A minibinder against the N-terminal edge of a mite dUTPase

The surface covered by the binder consisted of a lysine-bearing β-strand near the target's N-terminus and the loop that followed it, where nonpolar and charged side chains lay together. The target was the mitochondrial-like deoxyuridine 5'-triphosphate nucleotidohydrolase of Panonychus citri, and the binder was a miniprotein of 69 residues.

Target sequence: MIKIKLLSDKAIIPRRDSLQDIGLILHAAKSCMIKPRDKVVVPTDLQIELPTGCYGRITQRPGLSYNRSIAVGTSIIDSDYRENVSVVIFNFSDDYYRINHGSRIAQLICEQIIIPESVIQLR

Starting binder sequence: MSYFIPPGTTQADLKKLASKLAKELGIDLDDDNIEVYYLSDNIFEIEDGDRKFLLIFDEKGNASLYRIR

In silico complex, binder last:
């Protein structure tokens, strides 16, 4: 079970856009501008508790504009990460790009993994 | 899924709704002390100090508040 604490009044609940989506849509908690050829860190104002044995992968959402030269930096959220989940967004264009509060900026995919204890224990 | 919560719903929206529903139960929530947790597609946990509530949306988007602590 994933548990999500909303950290501010501007935080928007992350949800699937359709029943078949594998990830939860993350939304910008504030408006910002990305200068040409630059990047920004966009807060979601969410604290996320992932299930035991899982990690979170932040990645580009389905249907993000294929024409805008905007890319989401992929990141990993460990199961014990408890800080404000944020998304790095790159602007590869020559124009300023505006992100509005509430814009869909990424998706979060919860993936089950095996976490080995130690190499020394592999006897 | 049949449960409906409007896209773009914020914590402020949930706090306002929880406070309105709590008043119908005779309870005044302290807006500055409310913590909101999203548990599933249609269920939120609302904490106000030691008091705990579930805020649950039905498939038409109607919300109900239940005190659990």
């Amino acid at each position: 079970m994933i548990k999500i604490k909303l950290l501010s009044d501007k935080a928007i609940i992350p949800r699937r856009d359709s029943l078949q989506d594998i990830g939860l849509i993350l939304h910008a908690a504030k408006s910002c501008m990305i200068k040409p050829r630059d990047k920004v860190v966009v807060p979601t104002d969410l604290q996320i508790e992932l299930p035991t044995g899982c990690y979170g992968r932040i990645t580009q959402r389905p249907g993000l504009s294929y024409n805008r030269s905007i890319a989401v930096g992929t990141s990993i959220i460990d199961s014990d990460y408890r800080e404000n989940v944020s998304v790095v967004i790159f602007n590869f264009s020559d124009d300023y790009y505006r992100i509005n509060h509430g814009s869909r900026i990424a998706q979060l995919i919860c993936e089950q993994i095996i976490i080995p204890e130690s190499v020394i224990q592999l006897r | 899924m049949s449960y409906f919560i409007p896209p773009g719903t914020t914590q402020a929206d949930l706090k306002k709704l929880a406070s309105k529903l709590a008043k119908e139960l005779g309870i005044d929530l302290d807006d500055d002390n409310i913590e909101v947790y999203y548990l599933s597609d249609n269920i939120f946990e609302i904490e106000d100090g030691d008091r705990k509530f579930l805020l649950i949306f039905d498939e038409k988007g109607n919300a109900s508040l239940y005190r659990i602590r």

In the starting model, the binder's first strand paired with the target's strand through backbone hydrogen bonds, from V36 to target L6 and from Y38 to target I4. Its first helix and the preceding loop followed the target from D9 to R15. All structures and effects of mutation described here were computed predictions, not measurements. Each step mutated the parent, meaning the best design up to that point.

Step 1 made Q11D, L14P and K15H in the binder's first helix. Q11 had rested against target L6, S8 and D9 and hydrogen-bonded to the target backbone, L14 had touched target I13, and K15 had formed a salt bridge with target D9. The calculation strongly disfavored the set and gave no reliable complex. Proline may have disrupted the helix, and aspartate may have repelled target D9, but these effects were not separated.

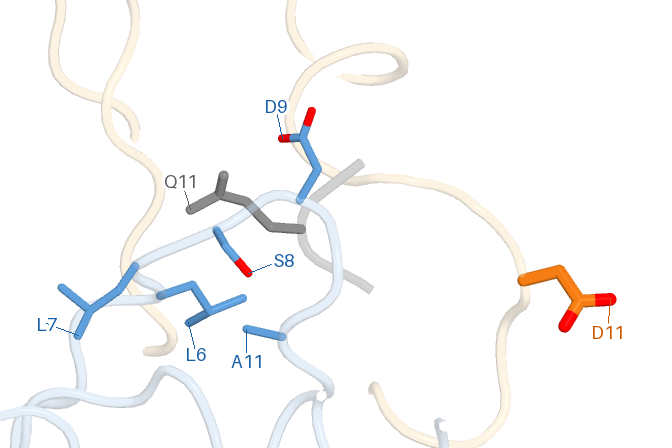
Binder mutation Q11D overlaid on the parent's pose, with the old side chain in gray, the new one in orange, and target L6, S8, D9 and A11 in blue. Only one of the repeated predictions is pictured each time, with dashes for its possible hydrogen bonds; the description keeps to bonds found in a majority of the models.

Step 2, Y37F, removed the hydroxyl from a first-strand tyrosine that lay against target K3 and K5. It was strongly disfavored. The phenylalanine still touched both lysines and also reached target I4, so the contacts did not explain the loss.

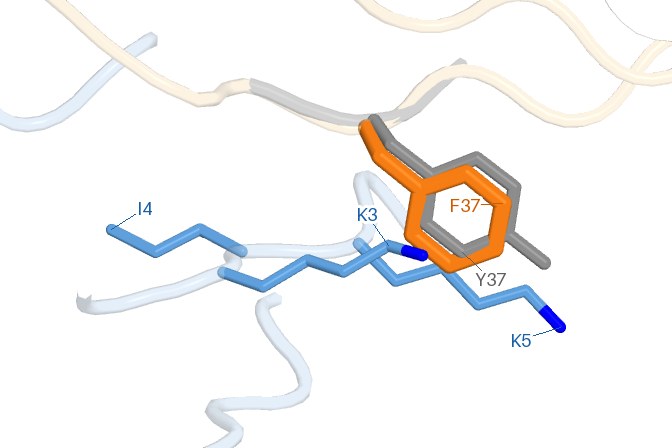
Binder mutation Y37F beside target K3, I4 and K5.

Step 3 combined L14F, E35R and Y38F. Binder L14 had touched target I13, E35 had formed a salt bridge with target K5, and Y38 had sat against target I4, I13 and P14. This variant was disfavored by the calculation. Both phenylalanines kept the earlier contacts, whereas R35 placed a positive charge beside target K5. Repulsion was a plausible cause, although it was not isolated.

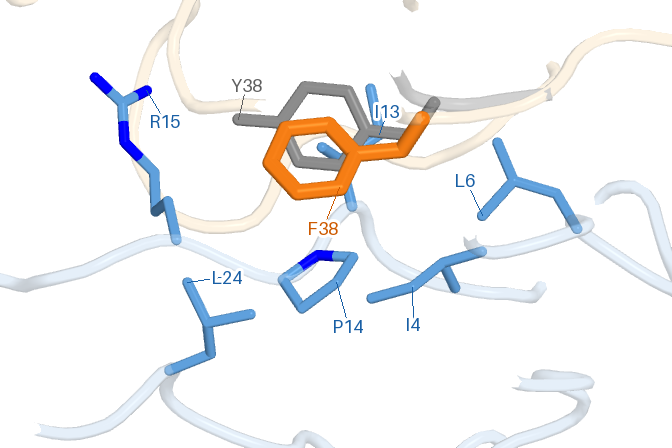
Binder mutation Y38F among target I4, I13, P14 and L24.

Step 4 introduced I5V, A12L and Y37H. The backbone of I5 had hydrogen-bonded to target R15, A12 had lain against target D9 with a bond between their backbones, and Y37 had covered target K3 and K5. The three together were strongly disfavored. The binder could not be placed with confidence, leaving no contacts from which to apportion the loss.

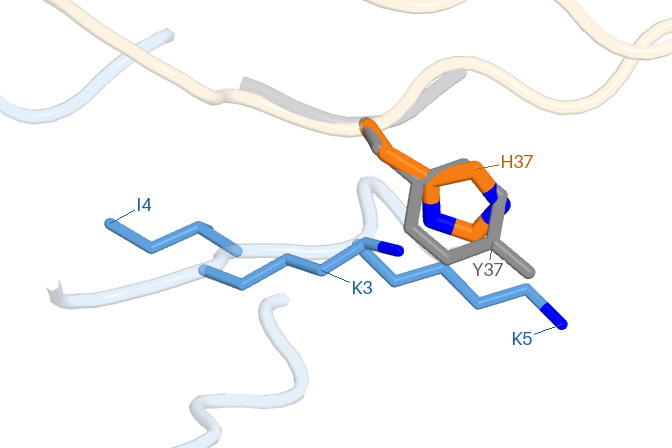
Binder mutation Y37H overlaid on the parent's pose near target K3, I4 and K5.

In step 5, Y37Q alone replaced the ring beside target K3 and K5 with a flexible amide. The calculation strongly disfavored it, and no dependable binding mode emerged. Glutamine may have offered too little nonpolar surface to the hydrocarbon stems of the lysines, though that could not account for the earlier phenylalanine result.

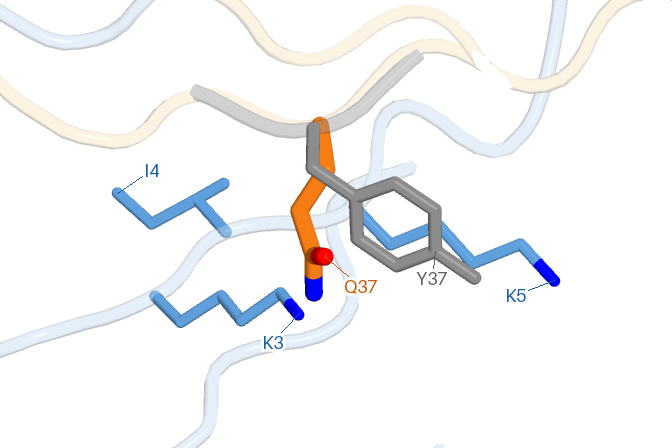
Binder mutation Y37Q overlaid on the parent's pose, with target K3, I4 and K5.

Step 6 paired Y3N with Q11A. Y3, in the binder's opening loop, had no persistent partner, while Q11 met target L6, S8, D9 and A11. The pair was favored by the calculation and became the parent. N3 hydrogen-bonded to target R15, against which binder P7 now also settled. The new alanine gave up the side-chain hydrogen bond and the contact with target S8, but still touched target L6 and D9 and kept its backbone bond to target A11. Either a better-held arginine or an easier fit at the helix start could have produced the gain.

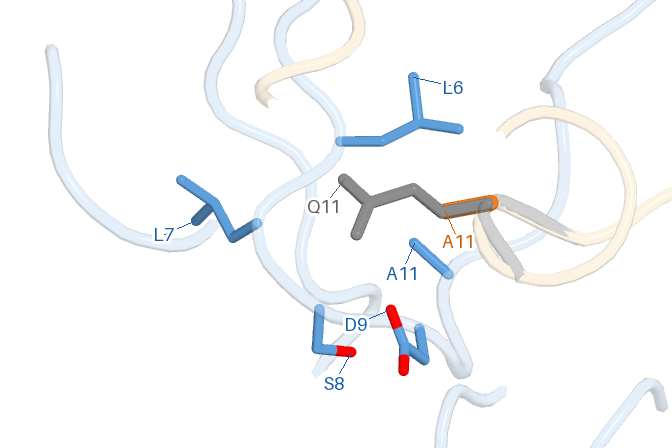
Binder mutation Q11A beside target L6, S8, D9 and A11.

Step 7 made Y37R, facing target K3 and K5, and F44Y, at a second-strand position that touched target I13. The result was strongly disfavored relative to the new parent, and the binder's placement became uncertain. An arginine next to two lysines would be expected to repel them, although its effect was not tested alone.

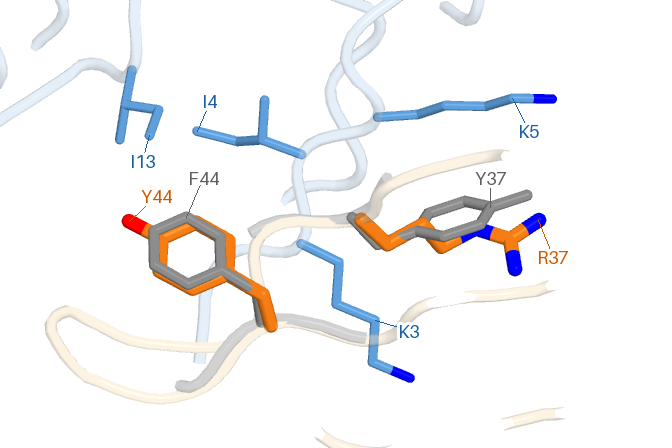
Binder mutations Y37R and F44Y with target K3, I4, K5 and I13.

Step 8, K15R, exchanged one cation for another at the helix's salt bridge to target D9. The calculation disfavored this by a wide margin. The binder's arginine still formed the bridge, so the contacts offered no explanation, and conserving the charge was evidently not enough.

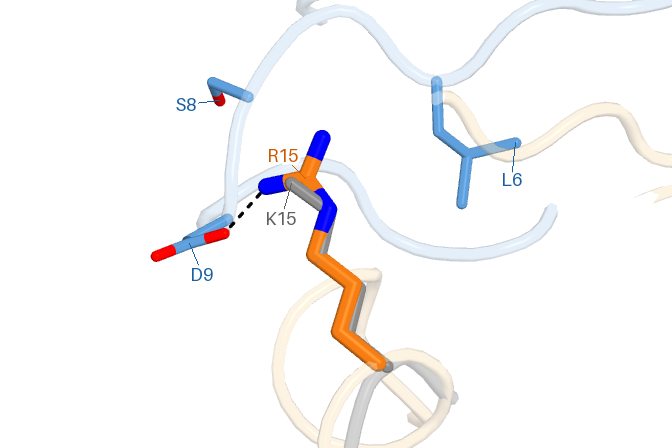
Binder mutation K15R near target L6, S8 and D9.

Step 9 joined T10F to E35Q. T10 had only grazed target residues D9 to I12 and H101, and E35 had paired with target K5. The variant was strongly disfavored and yielded no trustworthy complex. Neutralizing the glutamate would have removed a salt bridge, and the added ring might have disturbed the binder's loop.

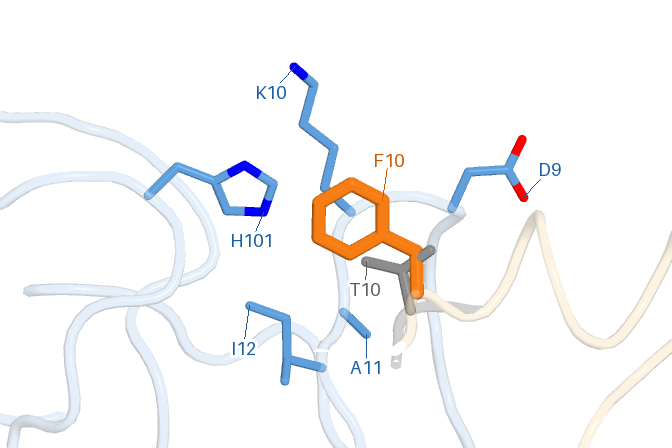
Binder mutation T10F near target D9, K10, A11, I12 and H101.

Step 10 comprised M1F, Y37L and F44Y. Binder M1 had brushed target L19, Y37 had lain on target K3 and K5, and F44 had touched target I13. The calculation was essentially indifferent, and the parent was retained. F1 reached target R16 and L19, L37 kept only target K5, and Y44 stayed on target I13. Binder Y38 gained target L24, but it and L14 left target I13, and E45 lost its salt bridge to target K3. Leucine was thus tolerated at position 37 in this company, perhaps because gains offset losses.

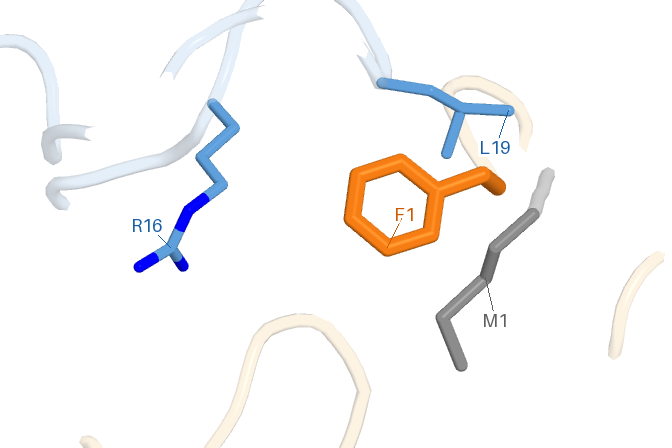
Binder mutation M1F with target R16 and L19.

Step 11 revisited T10F, at that lightly engaged loop position, together with V36F, where valine had touched target L6 and bonded to its backbone. The calculation disfavored the pair. F10 lay against target I12, H101 and G102, and F36 preserved the valine's interactions. However, binder P7, T9 and A11 lost their packing against target R15, I13 and D9, respectively, suggesting that the added bulk displaced the loop and helix start.

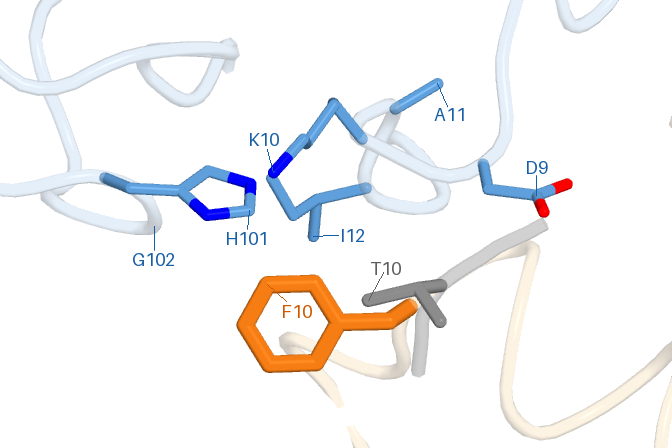
Binder mutation T10F with target I12, H101 and G102.

Step 12 tested Y38F alone, at the strand position that met target I4, I13 and P14. It was favored by the calculation and carried forward. F38 kept the backbone bond and the packing with target I4 and P14, while exchanging target I13 for L24. Binder Y37 also reached target I4, and D41 formed a salt bridge with target R16. A ring without a hydroxyl probably suited this nonpolar patch better, a benefit that the accompanying mutations may have masked in step 3.

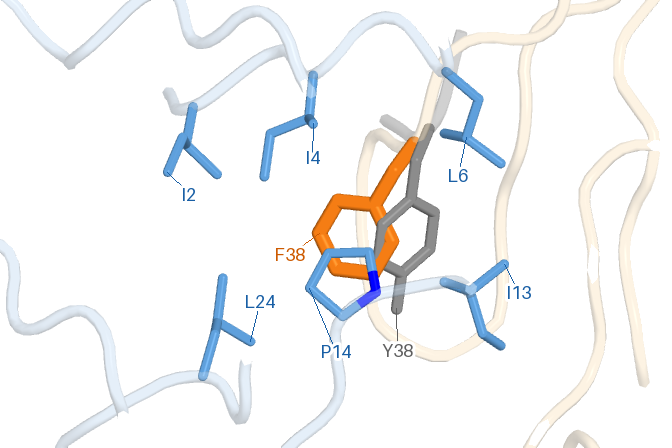
Binder mutation Y38F among target I4, L6, I13, P14 and L24.

Step 13 made S2I and I5V in the opening loop. S2 had no regular contact, whereas I5 touched target I13 and bonded through its backbone to target R15. The pair was neither favored nor disfavored and was not kept. The new isoleucine found no lasting partner, and V5 reproduced the earlier interactions.

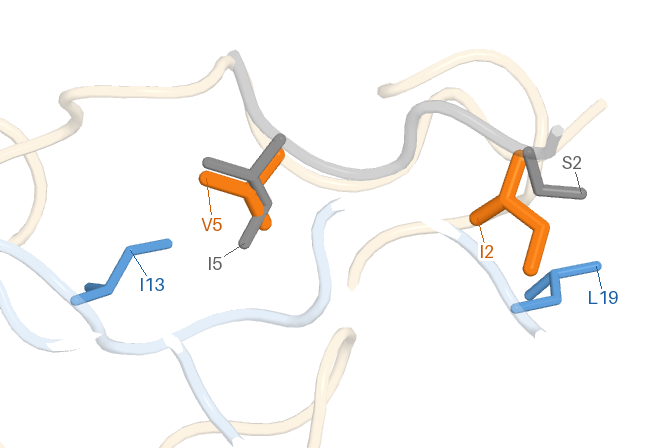
Binder mutations I5V and S2I with target I13 and L19.

In step 14, P7A replaced a loop proline resting on target R15. The calculation showed no clear preference, so the parent stood. Alanine only skimmed target R15, D17 and R104, which suggested that the proline's packing had contributed little.

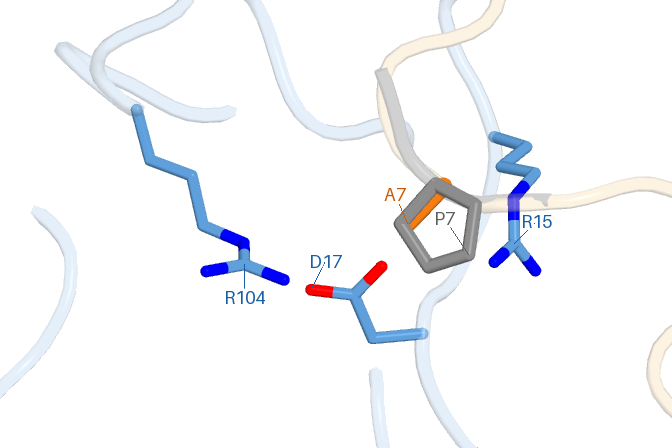
Binder mutation P7A near target R15, D17 and R104.

Step 15 combined T9H and A11L. T9 had held target I13 by both packing and a backbone hydrogen bond, and binder A11 had fitted against target L6 and D9. These mutations were strongly disfavored. H9 scarcely reached target I13, and L11, despite adding target S8, lost the backbone bond to target A11. Binder I5 and A12 also lost packing. The larger side chains probably pushed apart two closely paired backbones.

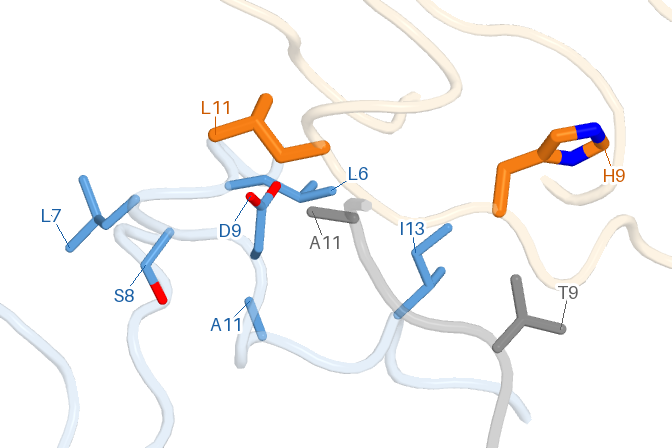
Binder mutations A11L and T9H beside target L6, S8, D9, A11 and I13.

Step 16 made E35R, at the salt bridge to target K5, and F38Y, at the ring touching target I4, P14 and L24. The calculation strongly disfavored the combination. R35 brought like charges together, Y38 traded target L24 for I13, and binder D41 lost its bridge to target R16. In light of steps 3 and 12, both mutations probably contributed.

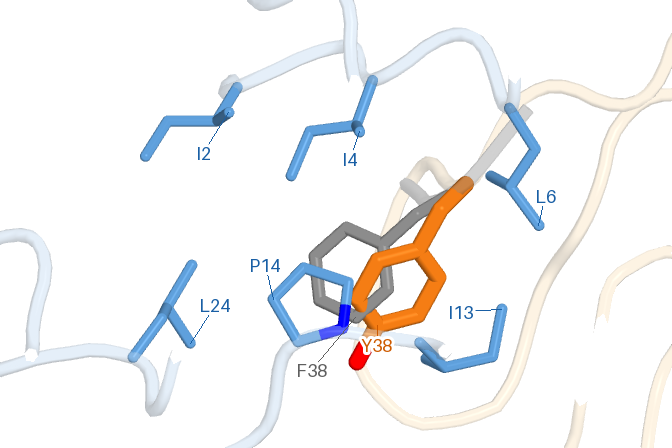
Binder mutation F38Y among target I4, I13, P14 and L24.

Step 17 brought together M1F, P7A and F44Y. In the parent, M1 lightly touched target D17, P7 lay on target R15, and F44 met target I13. The calculation favored this variant, which became the parent. A7 and Y44 kept their predecessors' partners, and F1 had no stable contact. The contacts did not explain the gain, and no single mutation could be credited.

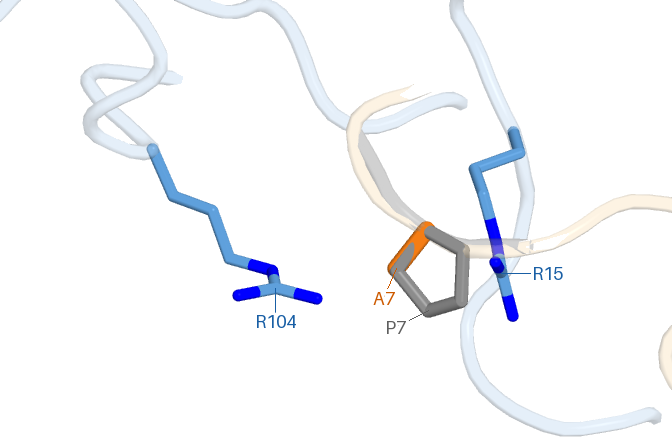
Binder mutation P7A with target R15 and R104.

Step 18, Y37E, put an acid in place of the ring lying against target K3 and K5. It was strongly disfavored by the calculation, with no convincing arrangement of the complex. Complementary charge apparently could not replace the fit of the tyrosine along these lysines.

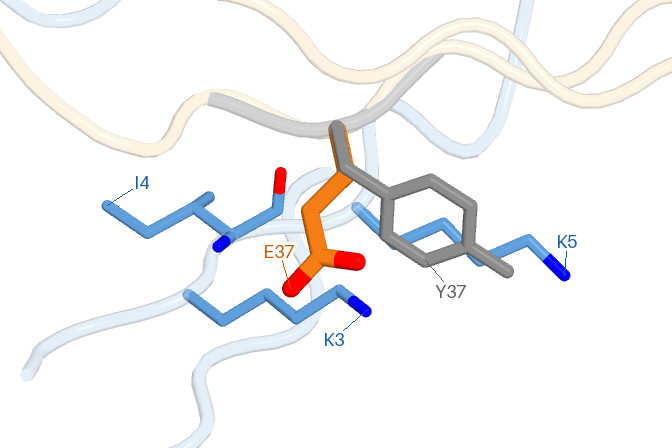
Binder mutation Y37E overlaid on the parent's pose beside target K3, I4 and K5.

Step 19 repeated S2I and I5V on the current parent, in which S2 still lacked a partner and I5 met target I13 and R15. The effect was about neutral, and neither mutation was retained. V5 kept both interactions, while binder I2 touched target L19 and made a backbone hydrogen bond to target R15. These added contacts brought no evident advantage.

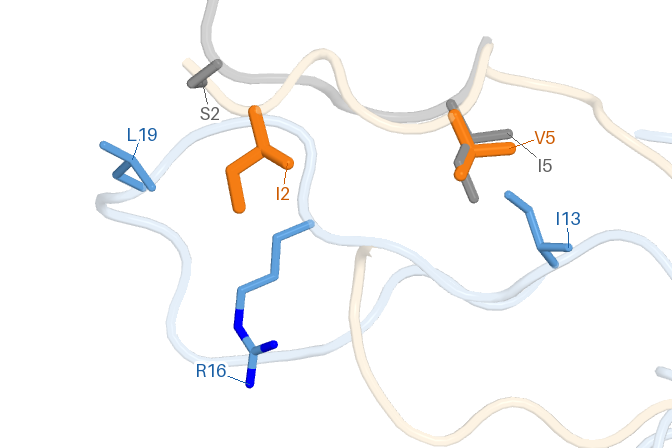
Binder mutations I5V and S2I with target I13, R16 and L19.

The best design overall was the product of step 17, carrying M1F, Y3N, P7A, Q11A, Y38F and F44Y. The calculation strongly favored it over the starting binder, and its interface was predicted with confidence.

Final binder sequence: FSNFIPAGTTAADLKKLASKLAKELGIDLDDDNIEVYFLSDNIYEIEDGDRKFLLIFDEKGNASLYRIR

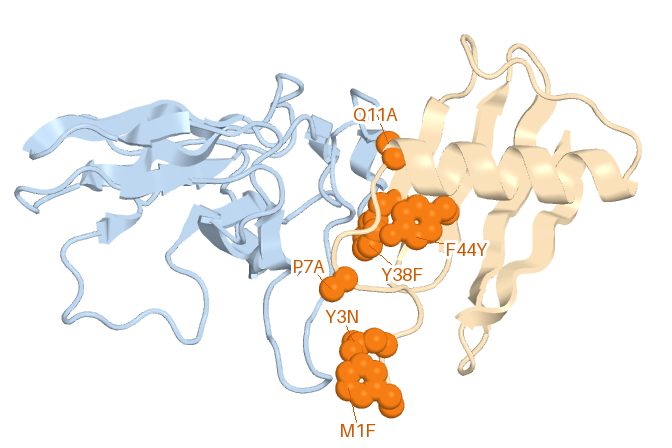
The final complex, with the target in pale blue, the binder in pale orange, and side chains that differ from the start as orange spheres.

Against this target, the predictions favored close backbone pairing: binder positions 36 and 38 with target L6 and I4, and positions 9, 11 and 12 with target I13, A11 and D9. Compact side chains accompanied the latter pairing, and variants that enlarged positions 9 to 12 were disfavored, although each carried more than one mutation. Phenylalanine at 38, facing target I4, P14 and L24, was the only improvement isolated to a single mutation. Binder I5 and an aromatic ring at 44 covered target I13, while N3 and A7 lay against target R15 in a comparatively tolerant stretch of loop.

The predictions also favored keeping acidic E35, E45 and D41 opposite target K5, K3 and R16, lysine at 15 opposite target D9, and tyrosine at 37 across the target's lysines. Of the replacements at 37, only leucine was tolerated, and it was tested only in combination. They argued against phenylalanine or a polar or charged substitute there, against arginine at 15 and, less directly, against losing the acid at 35 or placing proline within the first helix.